We began with an antibody Fv sitting against the transcriptional regulatory protein TdiR, with both of its variable domains in contact. All the structures and binding effects here came from computation, and none was measured.

The target sequence was: MNGVGAGDRASVCIVDDDASVRKSLANLLRSAGFGTFLFASGGEFLASDEAREAGCALLDLKMPGLGGLEIQRELALLGWGLPVICMSAHWNDDGLVQSMREGAVACLRKPFSEEALLEAIGLALRRR

The starting design was: VH: EVQLVQSGPELKKPGASVKVSCKASGYTFTYHLINWVRQAPGQGLEWMGWIDPGTGKPTYADDFKGRFVFSLDTSVSTAYLQISSLKAEDTAVYYCERVAPGRNWGQGTLVTVSS VL: DIQVTQSPSSLSASVGDRVTITCITSTDIGKRLNWYQQKPGKVPKLLISGADYLEPGVPSRFSGSGSGTDFTLTISSLQPEDVATYYCLQKYNRVYTFGQGTKVEIK

This is the structural model for those sequences.
Amino acid sequence: MNGVGAGDRASVCIVDDDASVRKSLANLLRSAGFGTFLFASGGEFLASDEAREAGCALLDLKMPGLGGLEIQRELALLGWGLPVICMSAHWNDDGLVQSMREGAVACLRKPFSEEALLEAIGLALRRR
Amino acid sequence: EVQLVQSGPELKKPGASVKVSCKASGYTFTYHLINWVRQAPGQGLEWMGWIDPGTGKPTYADDFKGRFVFSLDTSVSTAYLQISSLKAEDTAVYYCERVAPGRNWGQGTLVTVSS
Amino acid sequence: DIQVTQSPSSLSASVGDRVTITCITSTDIGKRLNWYQQKPGKVPKLLISGADYLEPGVPSRFSGSGSGTDFTLTISSLQPEDVATYYCLQKYNRVYTFGQGTKVEIK
Repeated sequence: MNGVGAGDRASVCIVDDDASVRKSLANLLRSAGFGTFLFASGGEFLASDEAREAGCALLDLKMPGLGGLEIQRELALLGWGLPVICMSAHWNDDGLVQSMREGAVACLRKPFSEEALLEAIGLALRRR
Repeated sequence: EVQLVQSGPELKKPGASVKVSCKASGYTFTYHLINWVRQAPGQGLEWMGWIDPGTGKPTYADDFKGRFVFSLDTSVSTAYLQISSLKAEDTAVYYCERVAPGRNWGQGTLVTVSS
Repeated sequence: DIQVTQSPSSLSASVGDRVTITCITSTDIGKRLNWYQQKPGKVPKLLISGADYLEPGVPSRFSGSGSGTDFTLTISSLQPEDVATYYCLQKYNRVYTFGQGTKVEIK
């Protein structure tokens, strides 16, 4: 099955304006056997080819310019079918609730455990 | 309908400055990067860099660090390319491009630098 | 900077011929490569993104392949409207580089 297969280790896009968060998540996911693609902004992410081939995207809800919710909506307009996991430092953010309503697979409150992250990615990859 | 409309042709003398505009419409301006691309007469395409209208941050190709400045006015959905201390070799068509699926190009702006 | 070597610089072929254009990059860029078509007097048009994804509306005779350092644009059956200059663009690590172009003409 080209492009998708049980046992293939997927790549994950990480979109967050905080360089230390991107590096931490990349290290964690690489140690778990995932490929990673890192983006400092929504514009850079939406300009990339990686979103078409990634298994899912981790999107920070709060970023300068384009936040995670706006990216999620643009992905829907593009029709790429890329599963989204949102991330937020603030559980009381109305954007988190709206992201889930609009089809995010999961939302994770920063800081989150490796277990919670890997579980969310597992759910996202099943929907791919 | 996405459109990028650039300012008209410019005729300049060496040492002058020029500012090329690229007005975007038909989409949310802050969502997508704007590339600047140069094409000298009879030559190939040269990537100059991009600017992120969401963050205001430019990135320049090495050969374009210095006299070339990207800027924005998000209130009118416009990107700008300013070239200072113009040289004859700056004679070219300058394109803006929206970096999004499908890619959208401005019509190009000819800048001619001649004594 | 990443160097991009595009070949050939020009070619002439007959209608119906298979045409192949290559780009070789100085470092592994994965699939971060686009192909553009520029017809005389026109603005460039994106044909292929991500090395092998055919953009909507682009004729199926165009295809892209490759990963890593070696990339190919193929026109399976050249048509008169395909007369243009073709460019690859590498997009690795926030620094983009165009190949020098391949001018395609009909014999």

Numbering ran sequentially along each chain, without an antibody scheme. Binder residues carry a VH or VL label, and unlabelled ones belong to the target.

The Fv lay across a largely helical, acidic surface. VH covered Gly43, Leu46 and Ala47 and reached out to Leu66, Glu74, Leu78 and Trp80. VL brought Arg94, Lys91 and Arg32 to Glu44, Asp49 and Glu50, respectively. A script chose the edits, and each mutant was compared with its parent, the best design up to that point.

The first mutant changed VH histidine 32 to arginine in CDR-H1. The histidine had packed against Leu46 and Glu74 and hydrogen-bonded to the glutamate. This mutant's predicted grip on the target was tighter, and it became the parent. Arginine still rested on Leu46 and now made a salt bridge with Glu74, while VH Pro101 lost contact with Trp80. A full positive charge probably suited the glutamate better than a mostly neutral histidine had.

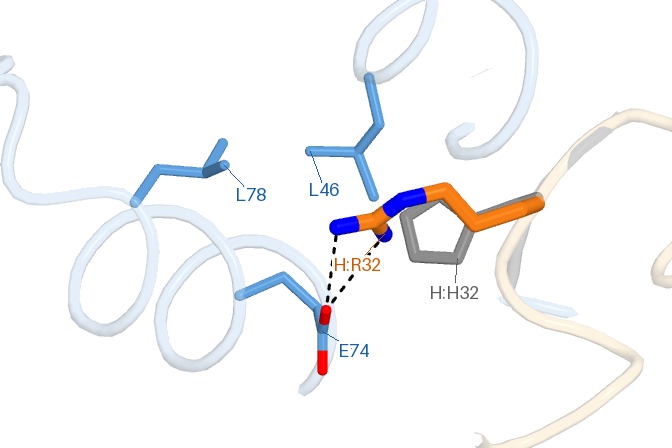
VH histidine 32 to arginine is shown near target Leu46, Glu74 and Leu78, with the old side chain gray, the new one orange and the target's residues blue. The close-ups each come from a single predicted structure, whose polar contacts are dashed; the description keeps to bonds found in a majority of the models.

Next came VH proline 101 to isoleucine in CDR-H3, where the proline lay against Leu78. The edit was expected to lower affinity, so the parent stayed. Isoleucine touched both Leu78 and Trp80, so the contacts did not explain the loss. Perhaps proline's ring helped hold the loop in shape.

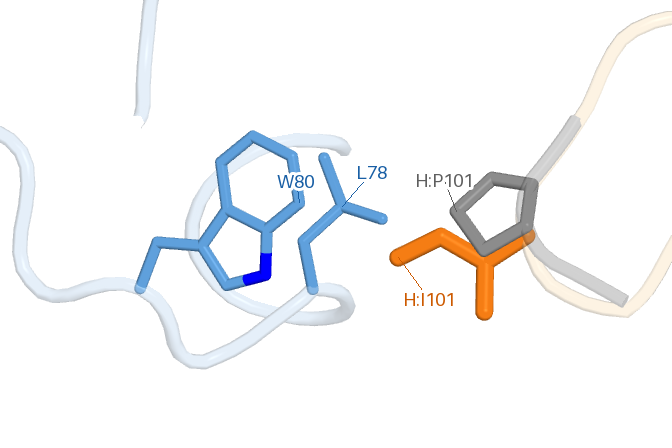
VH proline 101 to isoleucine is shown with target Leu78 and Trp80.

Another mutant combined VH arginine 32 to tyrosine, VL glycine 30 to serine and VL valine 95 to isoleucine. The arginine had engaged Leu46 and Glu74, while neither VL residue had a steady contact. Predicted affinity worsened, and the edits were dropped. Tyrosine packed against the same residues but offered Glu74 a hydrogen bond in place of the salt bridge. The VL positions stayed out of contact, VH Pro101 regained Trp80, and VH Gly54 lost a backbone hydrogen bond with Gly65. The missing charge was a plausible cause, though not an isolated one.

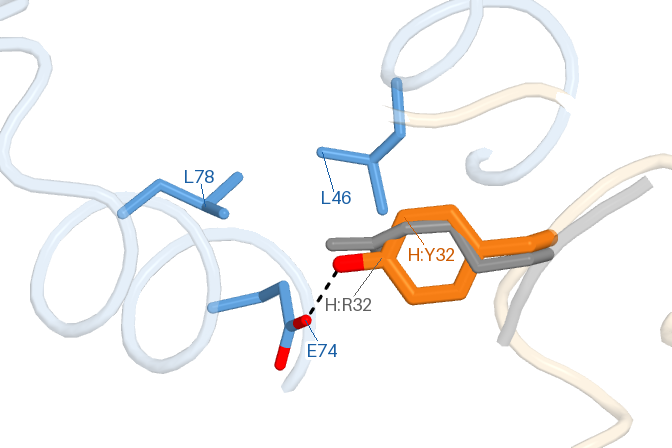
VH arginine 32 to tyrosine is shown with target Leu46, Glu74 and Leu78.

Then came VH arginine 103 to glycine, at a CDR-H3 position with no stable target contact. Carrying this edit, the binder was predicted to bind better than the parent, and it took over that role. Glycine made no steady contact either, so any benefit was presumably indirect, perhaps through the loop's conformation.

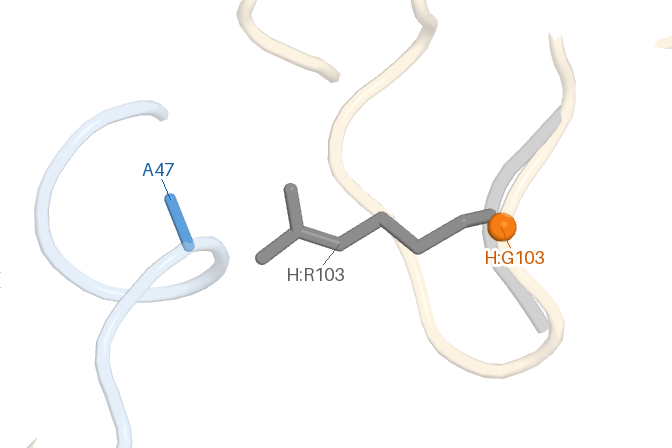
VH arginine 103 to glycine is shown with target Ala47.

We then tried VH glycine 54 to arginine, VL lysine 91 to asparagine and VL arginine 94 to lysine. The glycine had only grazed Pro64 and Gly65. VL Lys91 had paired with Asp49 and hydrogen-bonded to the Ala47 backbone, and VL Arg94 had paired with Glu44. Modelled binding dropped sharply, and the parent stayed. The mutant could not be placed reliably, leaving no new contacts to interpret. Crowding at the target's loop or loss of the charge facing Asp49 could each have contributed.

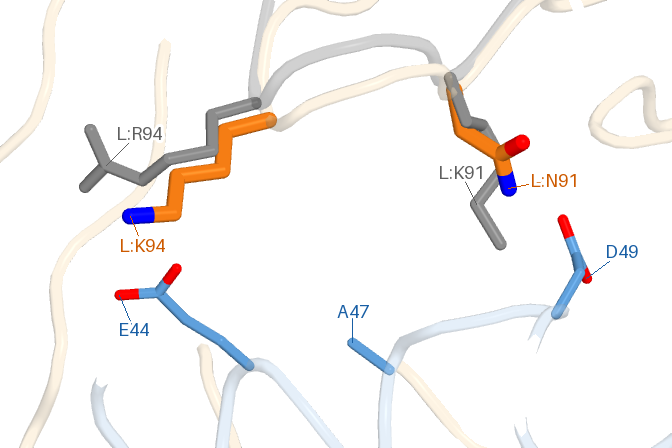
VL lysine 91 to asparagine and VL arginine 94 to lysine are shown on the earlier design's pose, with target Glu44, Ala47 and Asp49.

The next mutant joined VH arginine 32 to isoleucine, VL leucine 33 to isoleucine and VL tyrosine 53 to lysine. The arginine had held Leu46 and Glu74, the leucine had brushed Asp49, and the tyrosine had leaned on Arg52. Its predicted grip was far looser, and it was set aside. VH Ile32 scarcely reached Leu46, and both it and VH Tyr31 were now clear of Glu74, although VH Pro101 picked up Trp80. VL Ile33 remained marginal, while VL Lys53 stayed against Arg52 and added a salt bridge with Glu53. That new pair apparently could not offset the other changes.

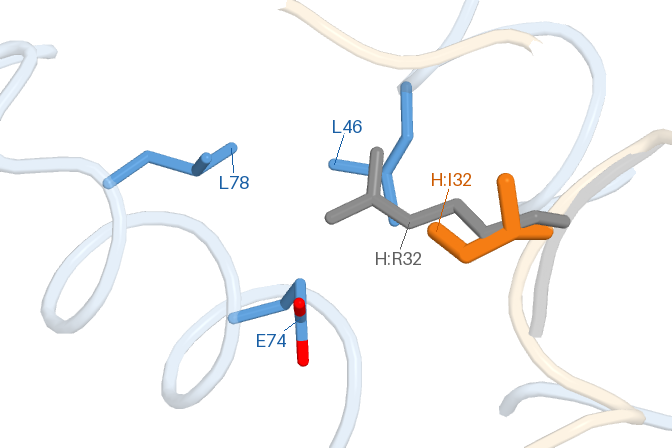
VH arginine 32 to isoleucine is shown with target Leu46, Glu74 and Leu78.

VL tyrosine 92 to glycine removed a CDR-L3 ring that had no lasting target contact. This was expected to leave affinity intact, and the parent was retained. Glycine made no steady contact either, suggesting that the ring had contributed little.

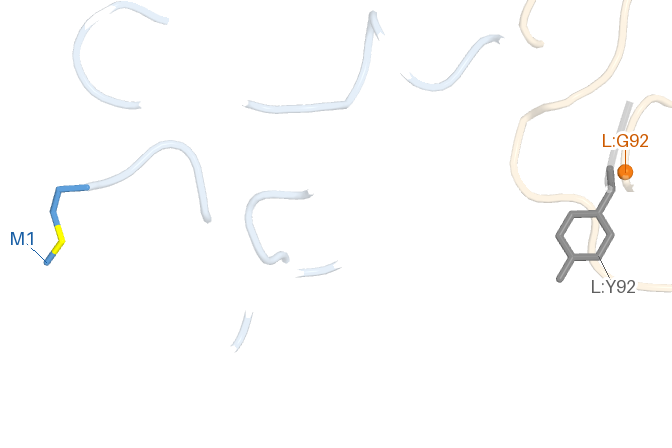
VL tyrosine 92 to glycine is shown with target Met1.

VH valine 99 to isoleucine enlarged a CDR-H3 side chain resting on Ala47. Predicted affinity was maintained, and the edit was not kept. Isoleucine rested on the same alanine, so the extra carbon seemed to find nothing useful to do.

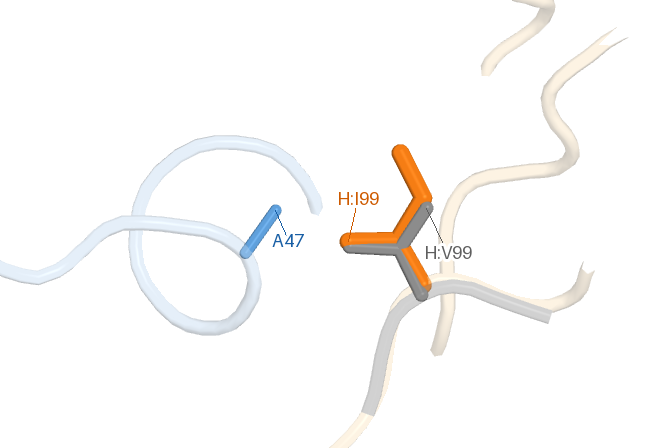
VH valine 99 to isoleucine is shown with target Ala47.

VH arginine 32 to phenylalanine, made on its own, replaced the residue touching Leu46 and Glu74. With this edit, the binder was predicted to bind worse than the parent, which stayed. The ring packed against Leu46, and VH Pro101 regained Trp80, but the salt bridge was gone. Hydrophobic contact seemed a poor substitute for charge here.

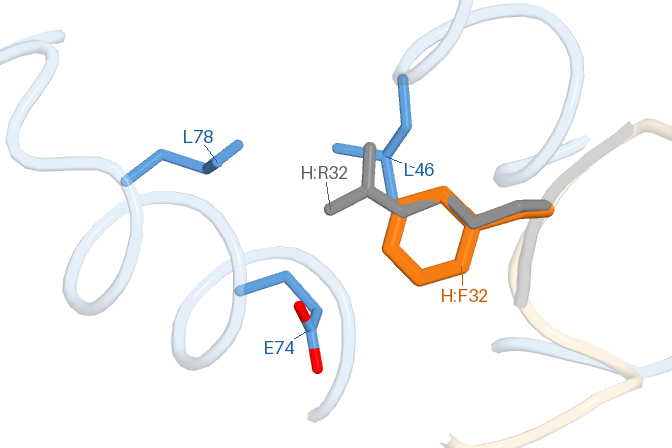
VH arginine 32 to phenylalanine is shown with target Leu46, Glu74 and Leu78.

We also tried VH arginine 32 to phenylalanine with VL glutamate 55 to glutamine and VL tyrosine 92 to glutamate. Of the old residues, only the arginine had steady contacts, with Leu46 and Glu74. Modelled binding fell, and the edits were discarded. Phenylalanine now touched both residues, the edited VL positions stayed out of contact, and the VL Gly50 backbone gained a hydrogen bond to Arg52. Since phenylalanine alone had also fared worse, the lost salt bridge was the likeliest reason.

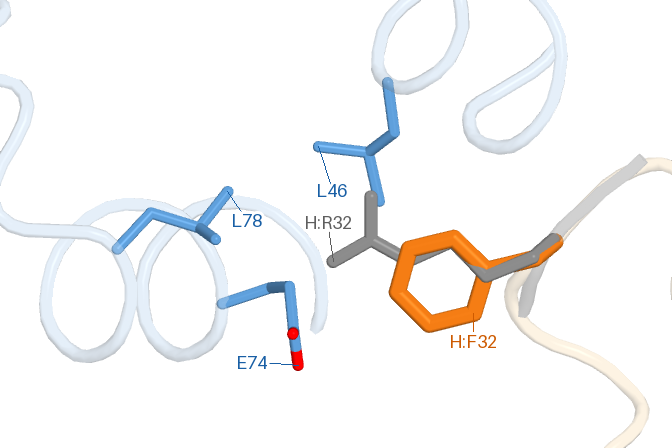
VH arginine 32 to phenylalanine, from the combined mutant, is shown with target Leu46, Glu74 and Leu78.

Another combination was VH alanine 100 to glutamine, VH glycine 103 to serine and VL arginine 94 to lysine. Neither VH residue had a steady contact, while the arginine had paired with Glu44. The predicted grip was tighter, and this mutant became the parent. Glutamine packed against Ala47 and hydrogen-bonded to its backbone and to Asp49. Serine stayed out of contact, and lysine preserved the salt bridge.

The neighbours shifted too. VH Pro101 gained Leu46 and Trp80, VH Arg32 left Leu46, VH Val99 left Ala47, and VL Lys91 lost its hydrogen bond to the Ala47 backbone. Glutamine's reach and polar amide offered an appealing explanation, but no mutant separated it from the accompanying edits.

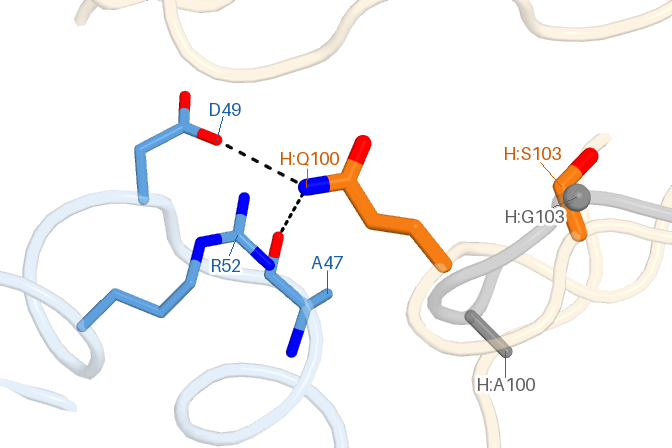
VH alanine 100 to glutamine and VH glycine 103 to serine are shown with target Ala47, Asp49 and Arg52.

VL leucine 33 to phenylalanine altered a CDR-L1 residue that only skimmed Asp49. Affinity was expected to stay about the same, and the parent remained. The ring also just skimmed Asp49, so its bulk apparently added little.

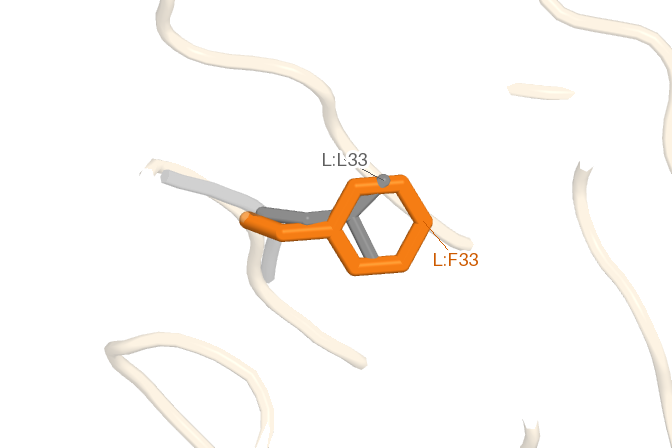
VL leucine 33 to phenylalanine is shown, with no target residue close enough to draw.

VH arginine 32 to asparagine changed the residue paired with Glu74. Predicted affinity worsened, and the arginine was kept. Asparagine made no stable target contact. Though polar, it probably lacked both the reach and the charge for that glutamate.

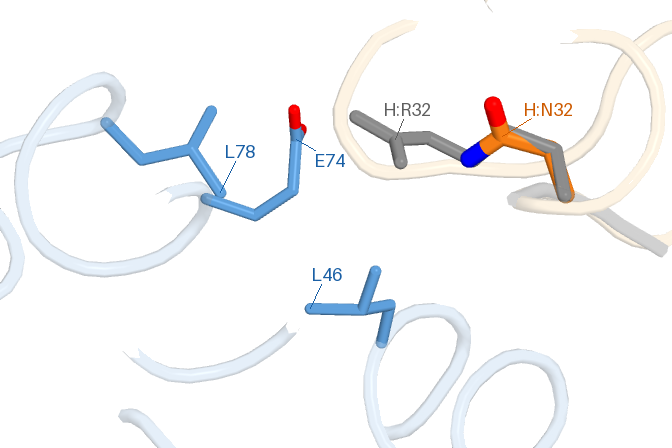
VH arginine 32 to asparagine is shown with target Leu46, Glu74 and Leu78.

VL serine 49 to glycine removed a framework hydroxyl that had hydrogen-bonded to Arg52. Carrying it, the binder was predicted to bind like the parent, which stayed. Glycine merely brushed Asp49, suggesting that the lost hydrogen bond had been worth little.

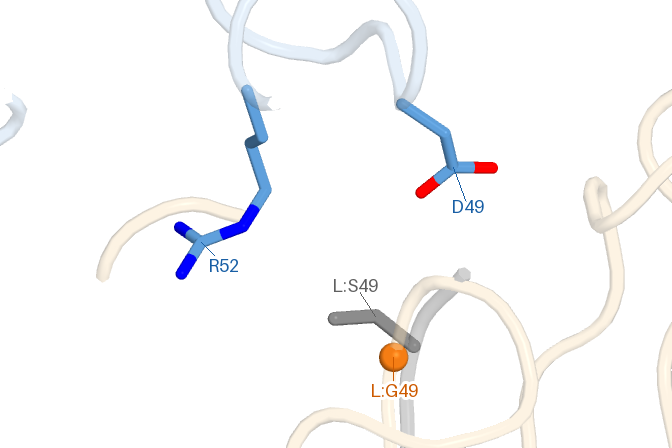
VL serine 49 to glycine is shown with target Asp49 and Arg52.

We tried VH tyrosine 31 to asparagine with VH leucine 33 to isoleucine and VL arginine 32 to leucine. The tyrosine had covered Leu66, Glu70 and Glu74, the leucine had covered Gly43 and Ala47, and the arginine had paired with Glu50. Modelled binding dropped steeply, and the parent stood. Asparagine kept Leu66 and hydrogen-bonded to Glu74 but lost Glu70, while isoleucine retained the old packing. VL Leu32 lay against Asp49 and Glu50 with no charge to offer. Among other shifts, VH Gln100 lost its hydrogen bond to the Ala47 backbone. Losing the aromatic ring and the salt bridge were both plausible causes, but their effects could not be separated.

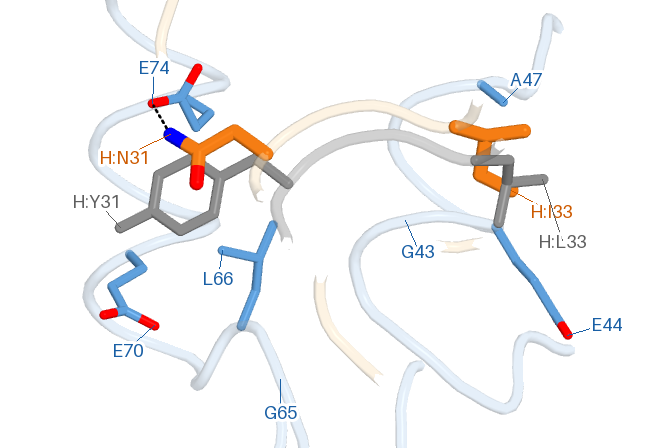
VH tyrosine 31 to asparagine and VH leucine 33 to isoleucine are shown with target Gly43, Glu44, Ala47, Gly65, Leu66, Glu70 and Glu74.

The best design overall carried VH histidine 32 to arginine, VH alanine 100 to glutamine, VH arginine 103 to serine by way of glycine, and VL arginine 94 to lysine. It was predicted to bind far better than the start, with a confidently modelled interface.

Its sequence was: VH: EVQLVQSGPELKKPGASVKVSCKASGYTFTYRLINWVRQAPGQGLEWMGWIDPGTGKPTYADDFKGRFVFSLDTSVSTAYLQISSLKAEDTAVYYCERVQPGSNWGQGTLVTVSS VL: DIQVTQSPSSLSASVGDRVTITCITSTDIGKRLNWYQQKPGKVPKLLISGADYLEPGVPSRFSGSGSGTDFTLTISSLQPEDVATYYCLQKYNKVYTFGQGTKVEIK

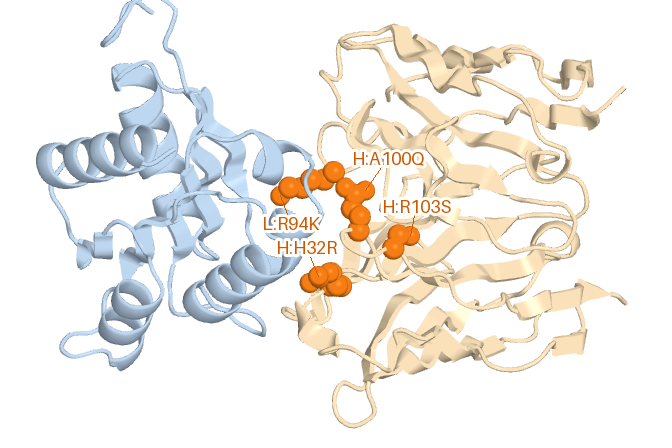
The whole final complex is shown with the target pale blue, the binder pale orange and the side chains that differ from the start as orange spheres.

So what did this target want? The predictions favored positive side chains facing its acidic residues, most clearly arginine at VH 32 opposite Glu74. The best design also placed VL Arg32 at Glu50, VL Lys91 at Asp49 and VL Lys94 at Glu44, though none was tested alone. Around these, the predictions favored proline at VH 101 against Leu46, Leu78 and Trp80 and, more tentatively, tyrosine at VH 31 over Leu66 and glutamine at VH 100 reaching Ala47 and Asp49.

Glycine or serine at VH 103 featured in the predicted gains despite making no steady contact, while the single edits at VH 99 and VL 33, 49 and 92 made little difference. The predictions argued against trading the charge at VH 32 for an aromatic, aliphatic or short polar side chain, against swapping VH Pro101 for isoleucine, and against edit combinations that stripped the positive partners from Asp49 or Glu50.